# A minibinder on the helix and strand edge of a Longin domain

The starting design was a 74-residue minibinder that paired a strand with the edge of its target's sheet and laid its helices against a neighboring target helix. The target was a FUZ/MON1/HPS1 first Longin domain-containing protein from a Candidatus Lokiarchaeota archaeon.

Target sequence: MNEINWIYIIDQSGANIFSYQNHVQGGGNGNLALLSHFLFALQSIAKTLKENEIRGVEIGNNRFFLCKEKMSNYLFILKTNRDADSLVIKPILQEVKEKFLEKFTGHFKLVIEDKIELLNAFREDVKVILKQKSNIQKFAETL

Starting binder: HKTVAERAQEILDFYQNEGYSLNDKKVFLKFAKKILKLIIESKEGFIVTFDDKEMTAEEVLKKVEELEAKADNQ

Predicted starting complex, target first:
């Protein structure tokens, strides 16, 4: 799925535990750290603003789709350009969250070394999700 | 000139280098205010979407300033 730039997962303490960059473009790593802290900060003040969970943020040509997993308080973030279709992107974010939960349920207490193998397997799940959605999109374009 | 992302990174780096904790609510509110002001000055456009409404950077900033004022009154 060419519209998706990054997929990002932040734990309940604000630590980045998973990042996936869909393209090999360099120069984004510092911006990833900034972005995660800012989005985590915004999500943290949503309750203070007496609002429900933040679902989206648009900044310039960037769109961010967010969802928070209620039991773990992990934050799932998917970054696109401004032109991305939310009807296409939101289901992908939900599928990424569901696959993460399938893989990590019962393993949240593990130390980071034990999680590495699960995270590597999950990275392959993300690749499959993005490939499947790209194939469906290409097929629809040929009709 | 520097992008909004680059300027915001400088603010974050300052907080981290000075040892400020974003877990402290007063520190957090001041950090959020600085970032929101930067976004507003950039005029790049900013929308936060909740389940049932959208807010501009200006609207979020107003709320943050109100919360900051309440914290300072204590």
């Amino acid at each position: 799925m060419n519209e998706i730039n990054w997929i990002y997962i932040i734990d309940q303490s604000g630590a980045n535990i998973f990042s996936y960059q869909n393209h090999v473009q360099g120069g984004g790593n510092g911006n990833l750290a900034l972005l995660s802290h800012f989005l985590f900060a915004l999500q943290s003040i949503a309750k203070t603003l007496k609002e429900n969970e933040i679902r989206g943020v648009e900044i310039g040509n960037n769109r961010f789709f967010l969802c928070k997993e209620k039991m773990s308080n992990y934050l799932f973030i998917l970054k696109t350009n401004r032109d991305a279709d939310s009807l296409v992107i939101k289901p992908i974010l939900q599928e990424v969250k569901e696959k993460f939960l399938e893989k990590f349920t019962g393993h949240f207490k593990l130390v980071i070394e034990d999680k590495i193998e699960l995270l590597n397997a999950f990275r392959e799940d993300v690749k499959v999700i993005l490939k499947q959605k790209s194939n469906i999109q290409k097929f629809a374009e040929t009709l | 000139h520097k992008t909004v992302a680059e300027r915001a990174q400088e603010i974050l780096d300052f907080y981290q280098n000075e040892g400020y904790s974003l877990n402290d609510k007063k520190v957090f509110l001041k950090f959020a205010k600085k970032i929101l002001k930067l976004i507003i000055e950039s005029k790049e456009g900013f929308i936060v979407t909740f389940d049932d409404k959208e807010m501009t950077a200006e609207e979020v900033l107003k709320k943050v300033e109100e919360l900051e004022a309440k914290a300072d009154n204590q």

All structures and binding outcomes here were predicted, and none was measured.

Binder G45, I47 and T49 made backbone hydrogen bonds along target R55 to G60. The binder's first two helices covered target L34, H37, F38, A41 and I45, while its third reached T48 and L49. Binder D51 and K53 formed salt bridges with target R55 and E51, respectively.

## The rim and the paired strand

The first design combined K25→M in helix 2 with D51→N in the loop after the strand, and together they seemed not to matter for predicted binding. Position 25 only grazed the target either way. N51 traded the salt bridge to target R55 for a hydrogen bond, suggesting the charge was dispensable. The starting design remained the current lead.

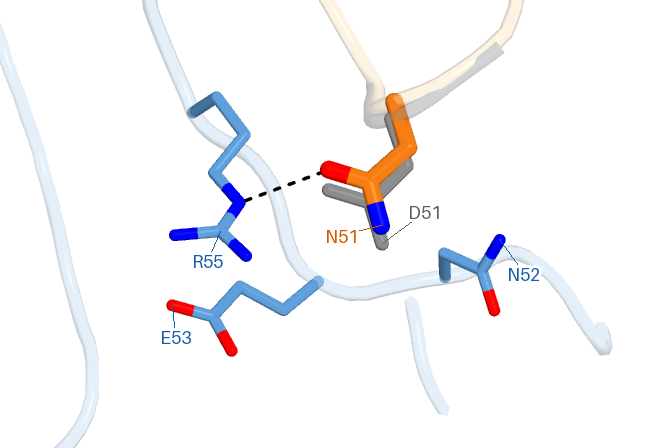
D51→N near target N52, E53 and R55, with the old side chain gray, the new one orange and target residues blue. Here and below, any dashes link polar atoms that lie close in one sampled model; the text counts only contacts that most of the models share.

In the model, L12→F in helix 1 appeared to leave binding no better or worse. The ring met the same target residues as leucine, L34 and H37, and was not kept.

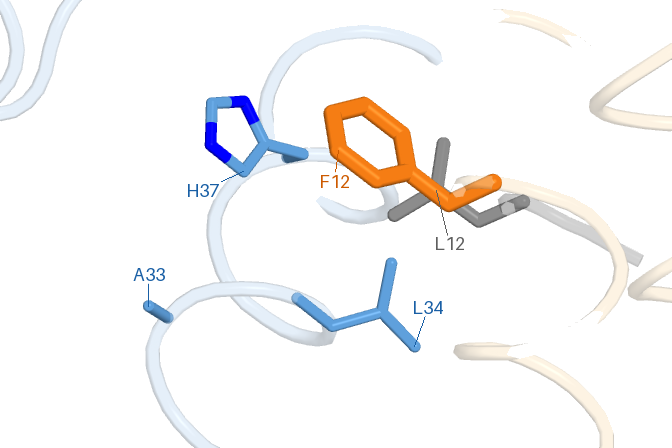
L12→F beside target A33, L34 and H37.

With I47→L in the strand and L67→Q in helix 3, the binder was expected to hold about as tightly as the current lead. Position 47 retained its backbone bond to target E58, and glutamine touched target L49 as well as T48. Neither was carried forward.

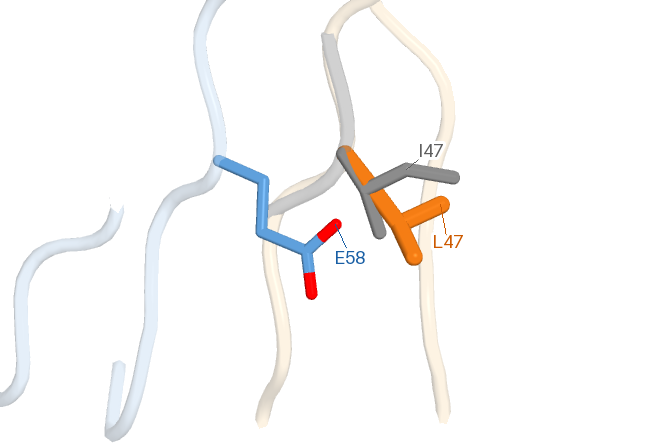
I47→L opposite target E58.

I47→V also seemed to make no difference to computed binding and was set aside. Isoleucine, leucine and valine all bonded to target E58 through the main chain, which probably explained the tolerance.

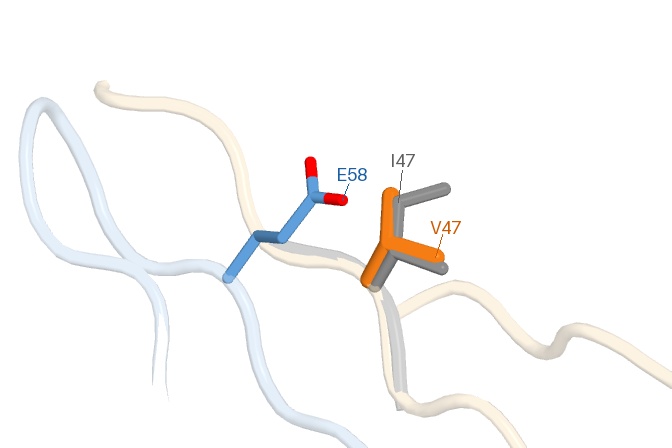
I47→V with target E58.

## The helix face and the sheet beside it

N23→T, in the loop before helix 2, appeared to improve modelled binding and joined the current lead. Asparagine had made no lasting contact, whereas threonine rested against target S13 and F40. Binder L22, F28 and F31 also gained contacts along the target helix, so the benefit may have come from the whole region settling differently.

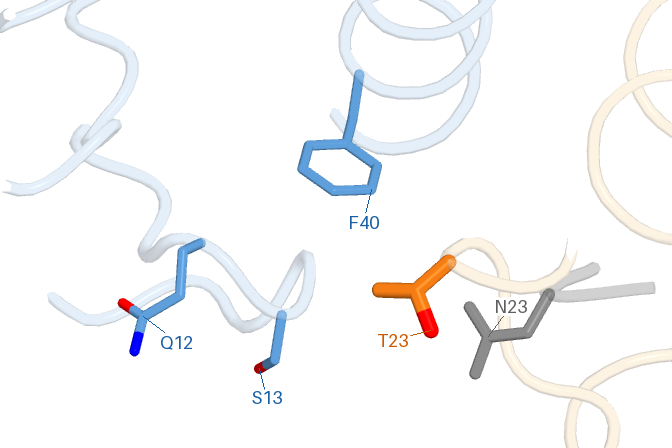
N23→T near target Q12, S13 and F40.

Following V48→K in the strand, the binder was predicted to bind far less tightly. Valine had sat against target I54 and V57. The variant could not be placed reliably, so its contacts were unknown, but burying a charge among those hydrophobic residues was a likely cause.

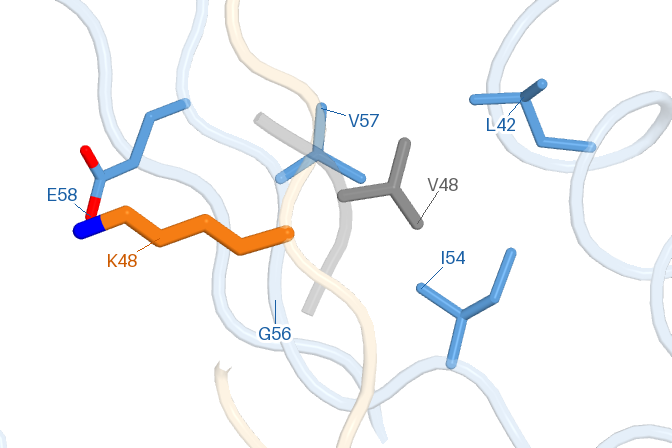
V48→K overlaid on the earlier design's pose, with target L42, I54, G56, V57 and E58.

Pairing A8→M in helix 1 with F28→Q in helix 2 seemed to help predicted binding, and both were kept. Methionine, like alanine, touched target L34. F28 had covered target A41, S44 and I45, while glutamine stayed on A41 and hydrogen-bonded to S44. A polar partner for that serine or fuller cover of L34 could have helped, but neither substitution was tried alone.

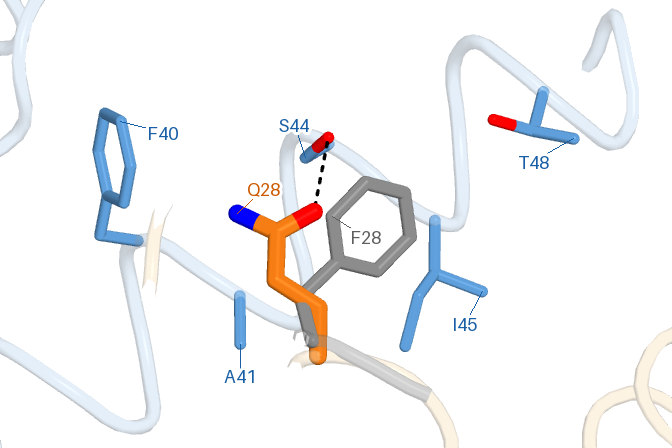
F28→Q facing target F40, A41, S44, I45 and T48.

In the model, L22→T in the loop plus I39→V in helix 2 appeared to weaken binding. Position 22 still met target H37, but the shorter valine no longer reached target F38. Both substitutions removed hydrophobic surface, and either could have been responsible.

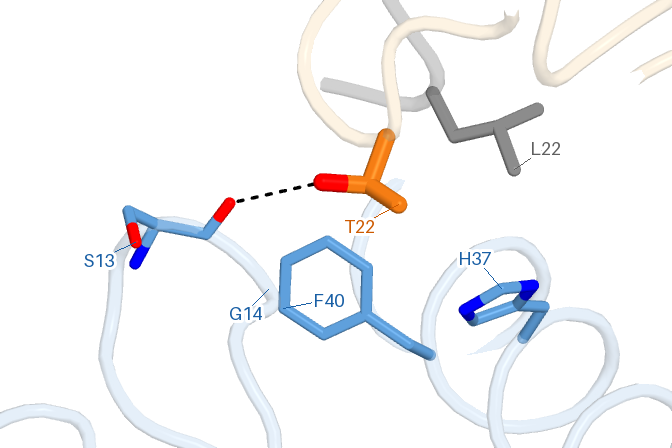
L22→T near target S13, G14, H37 and F40.

After F50→E, just past the strand, the binder was expected to hold less tightly. Phenylalanine had lain against target E51 and I54. Glutamate gained a hydrogen bond to the backbone of target N52, but left I54 and brought a negative charge near E51, which probably outweighed the new bond.

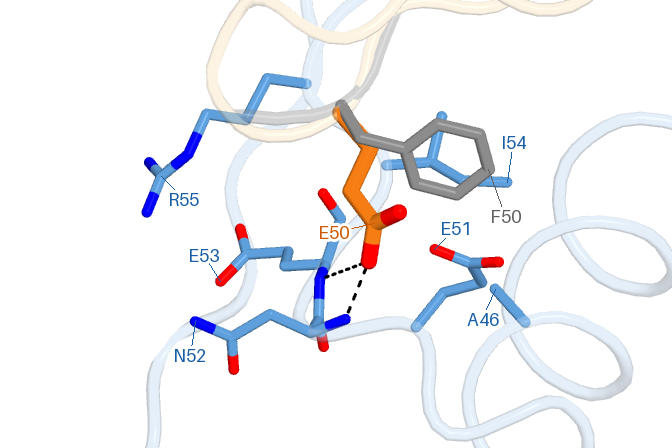
F50→E with target A46 and E51 through R55.

Q28→K in helix 2 with T49→V in the strand seemed to hurt computed binding. Lysine still hydrogen-bonded to target S44, and valine preserved the backbone bonds to target R55 and G56. Binder T23 slipped off target F40, but the contacts did not clearly explain the decline.

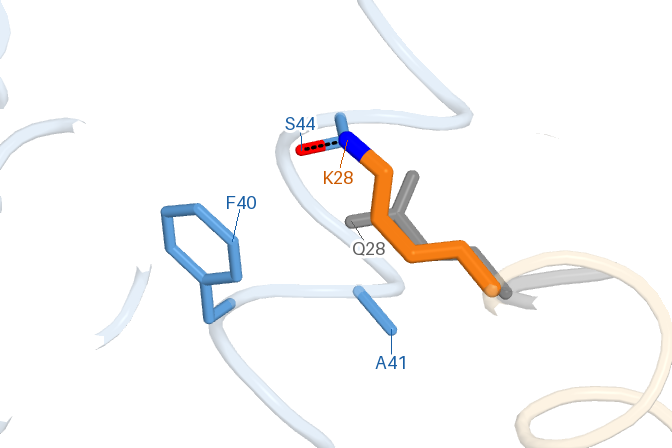
Q28→K facing target F40, A41 and S44.

## Around target S13, L34 and H37

Reverting the loop with T23→N appeared to leave modelled binding no better or worse. Asparagine gave up target F40 but now touched target S13 and hydrogen-bonded to its backbone. Threonine's earlier advantage therefore seemed to depend on the surrounding sequence. The current lead kept T23, along with M8 and Q28.

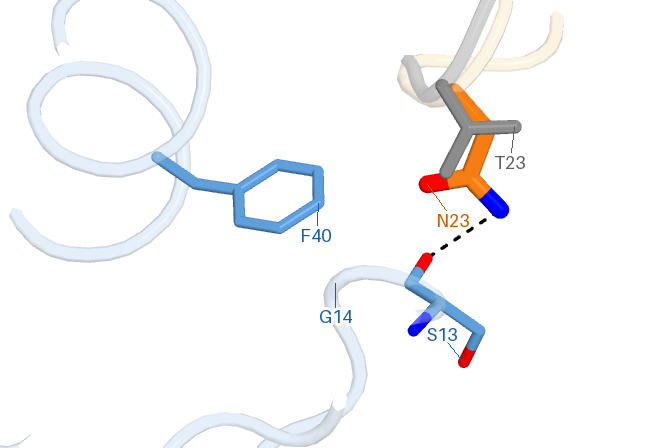
T23→N near target S13, G14 and F40.

Following L22→M next door, predicted binding stayed level with the current lead, which retained leucine. Methionine, similarly hydrophobic, maintained the contact with target H37. Binder T23 lost target F40, and binder L36 and I39 lost target F38, suggesting that these contacts were not essential.

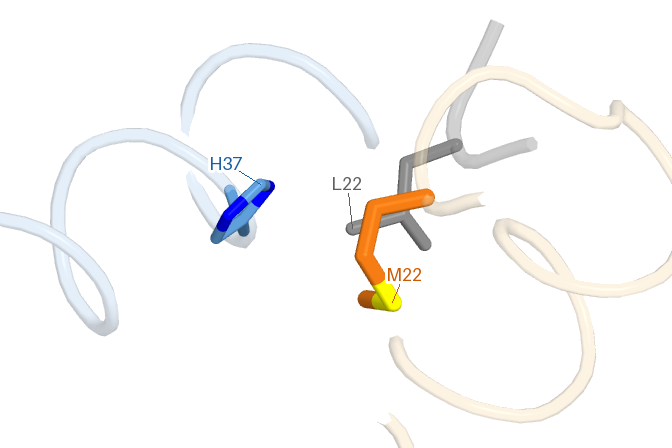
L22→M beside target H37.

F31→K in helix 2 seemed to harm predicted binding. The ring had leaned on target H37 and F38, whereas lysine only brushed H37. The hydrogen bond from binder Q28 to target S44 also disappeared. A flexible, charged side chain was probably a poor cover for this aromatic patch.

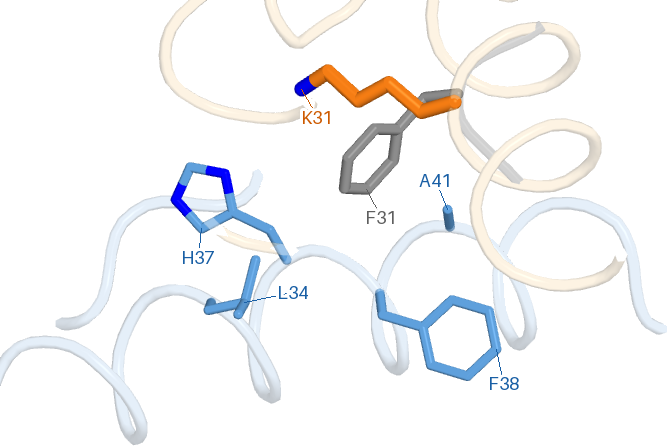
F31→K facing target L34, H37, F38 and A41.

In the model, T23→Q appeared neither to improve nor to weaken binding, and it was not adopted. Like asparagine, glutamine exchanged the target F40 contact for a hydrogen bond to the backbone of target S13. Several neutral polar side chains evidently suited this loop position.

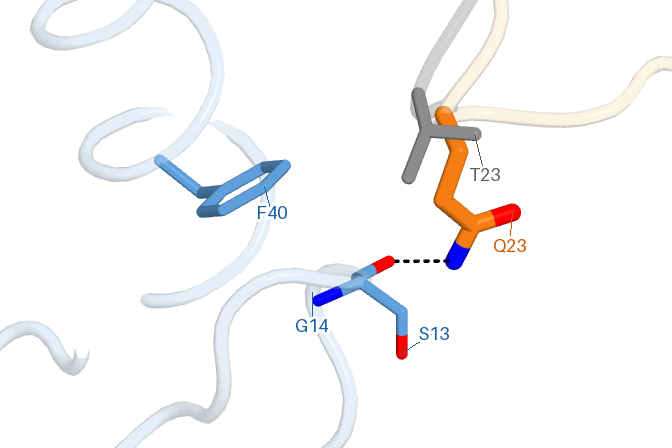
T23→Q near target S13, G14 and F40.

With L12→F retried in helix 1, the binder was predicted to bind more tightly, and this design became the current lead. The ring retained leucine's contacts with target L34 and H37 and now reached A33, while binder F31 picked up target L34. The same substitution had been neutral in the starting design, so M8, T23 or Q28 may have positioned the helices to use the larger side chain.

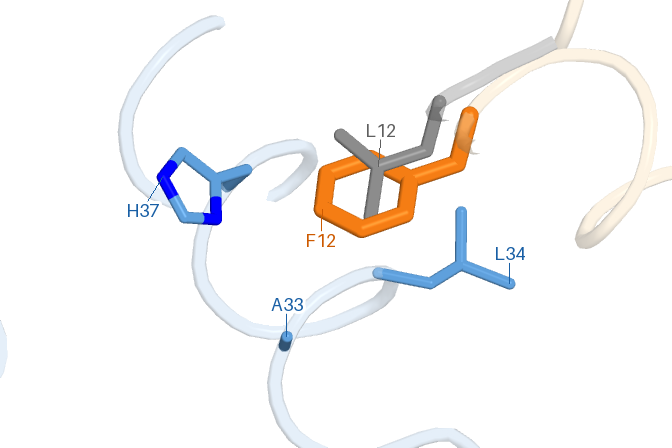
L12→F with target A33, L34 and H37.

## The strand's hydrophobic side

Combining F46→T and V48→K in the strand seemed to hurt computed binding badly. F46 had contacted target F38, V57 and I59, but threonine merely skimmed E58 and I59. K48 lost valine's contacts with target I54 and V57 and made a backbone bond to E58, while binder G45 and T49 lost their backbone bonds. The strand had apparently shifted register, perhaps to avoid burying the lysine.

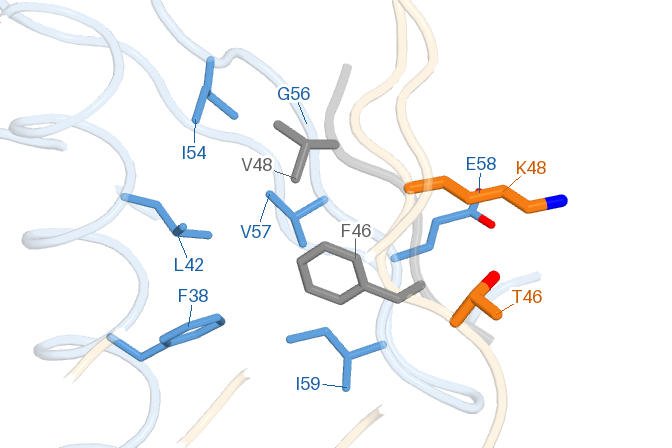
V48→K and F46→T with target F38, L42, I54 and G56 through I59.

F46→T alone appeared to leave the binder worse at binding in the model, though less drastically. The backbone pairing survived, but threonine again failed to fill the ring's place among target F38, V57 and I59. That pointed to a cost for losing the ring, with V48→K adding the further damage in the double substitution.

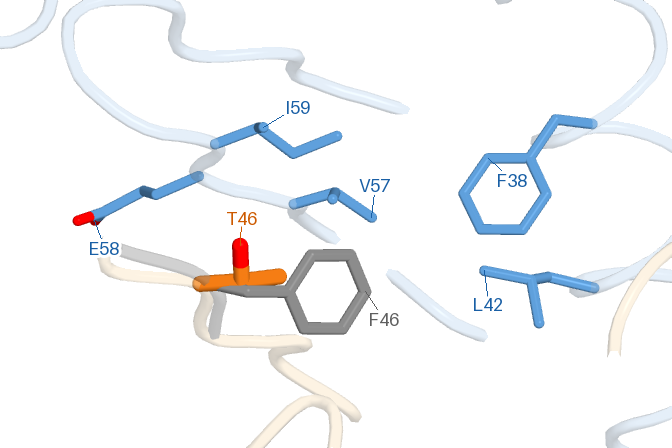
F46→T with target F38, L42, V57, E58 and I59.

When F50→E was repeated on the current lead, the binder was expected to bind far less tightly. Glutamate kept the ring's contacts with target N52 and I54 but again sat close to target E51. Charge repulsion fitted both attempts, although the contacts did not explain why this loss was larger.

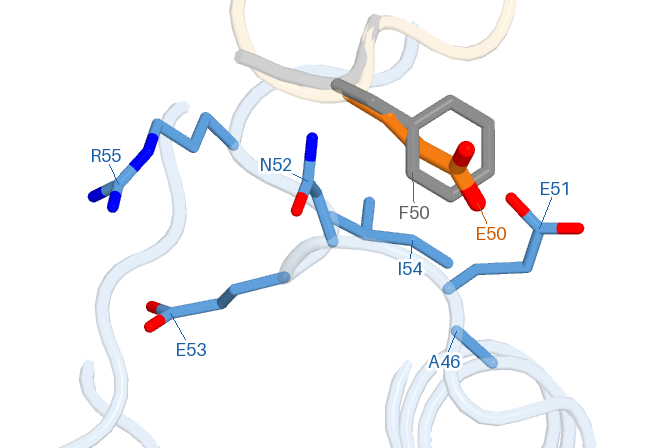
F50→E near target A46 and E51 through R55.

## The whole interface

The best design overall carried A8→M, L12→F, N23→T and F28→Q. It had a confidently modelled interface and was predicted to bind far better than the start.

Final binder: HKTVAERMQEIFDFYQNEGYSLTDKKVQLKFAKKILKLIIESKEGFIVTFDDKEMTAEEVLKKVEELEAKADNQ

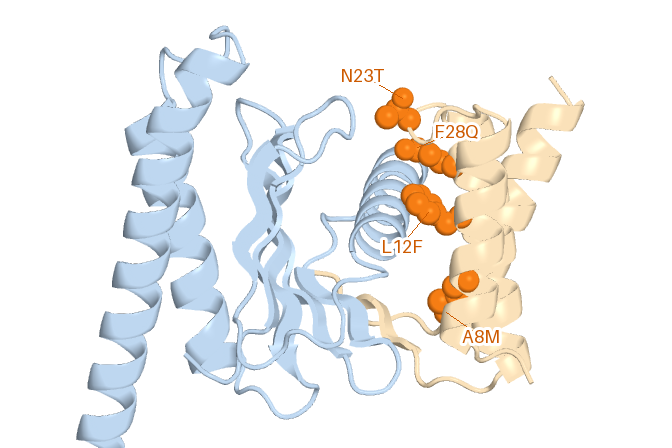
The final complex, with the target pale blue, the binder pale orange and side chains that differ from the start as orange spheres.

Along the sheet, the predictions favored backbone pairing through binder G45, I47 and T49, supported by an aromatic residue at 46, a compact hydrophobic one at 48 and phenylalanine at 50. Position 47 accepted each aliphatic residue tried, and the salt bridge from 51 seemed optional.

Over the target helix, they favored aromatic rings at binder 12 and 31 covering target A33, L34, H37 and F38, with the gain at 12 appearing only after other substitutions. Methionine at 8 and a glutamine at 28 bonded to target S44 were favored as a pair. Binder 22 accepted leucine or methionine. Position 23 came to tolerate threonine, asparagine or glutamine, and was not among the final design's steady contacts.

The predictions argued most strongly against lysine at binder 48 and glutamate at 50, next to target E51. They also disfavored replacing the ring at 31 with lysine or the one at 46 with threonine, as well as the pairs L22→T with I39→V and Q28→K with T49→V.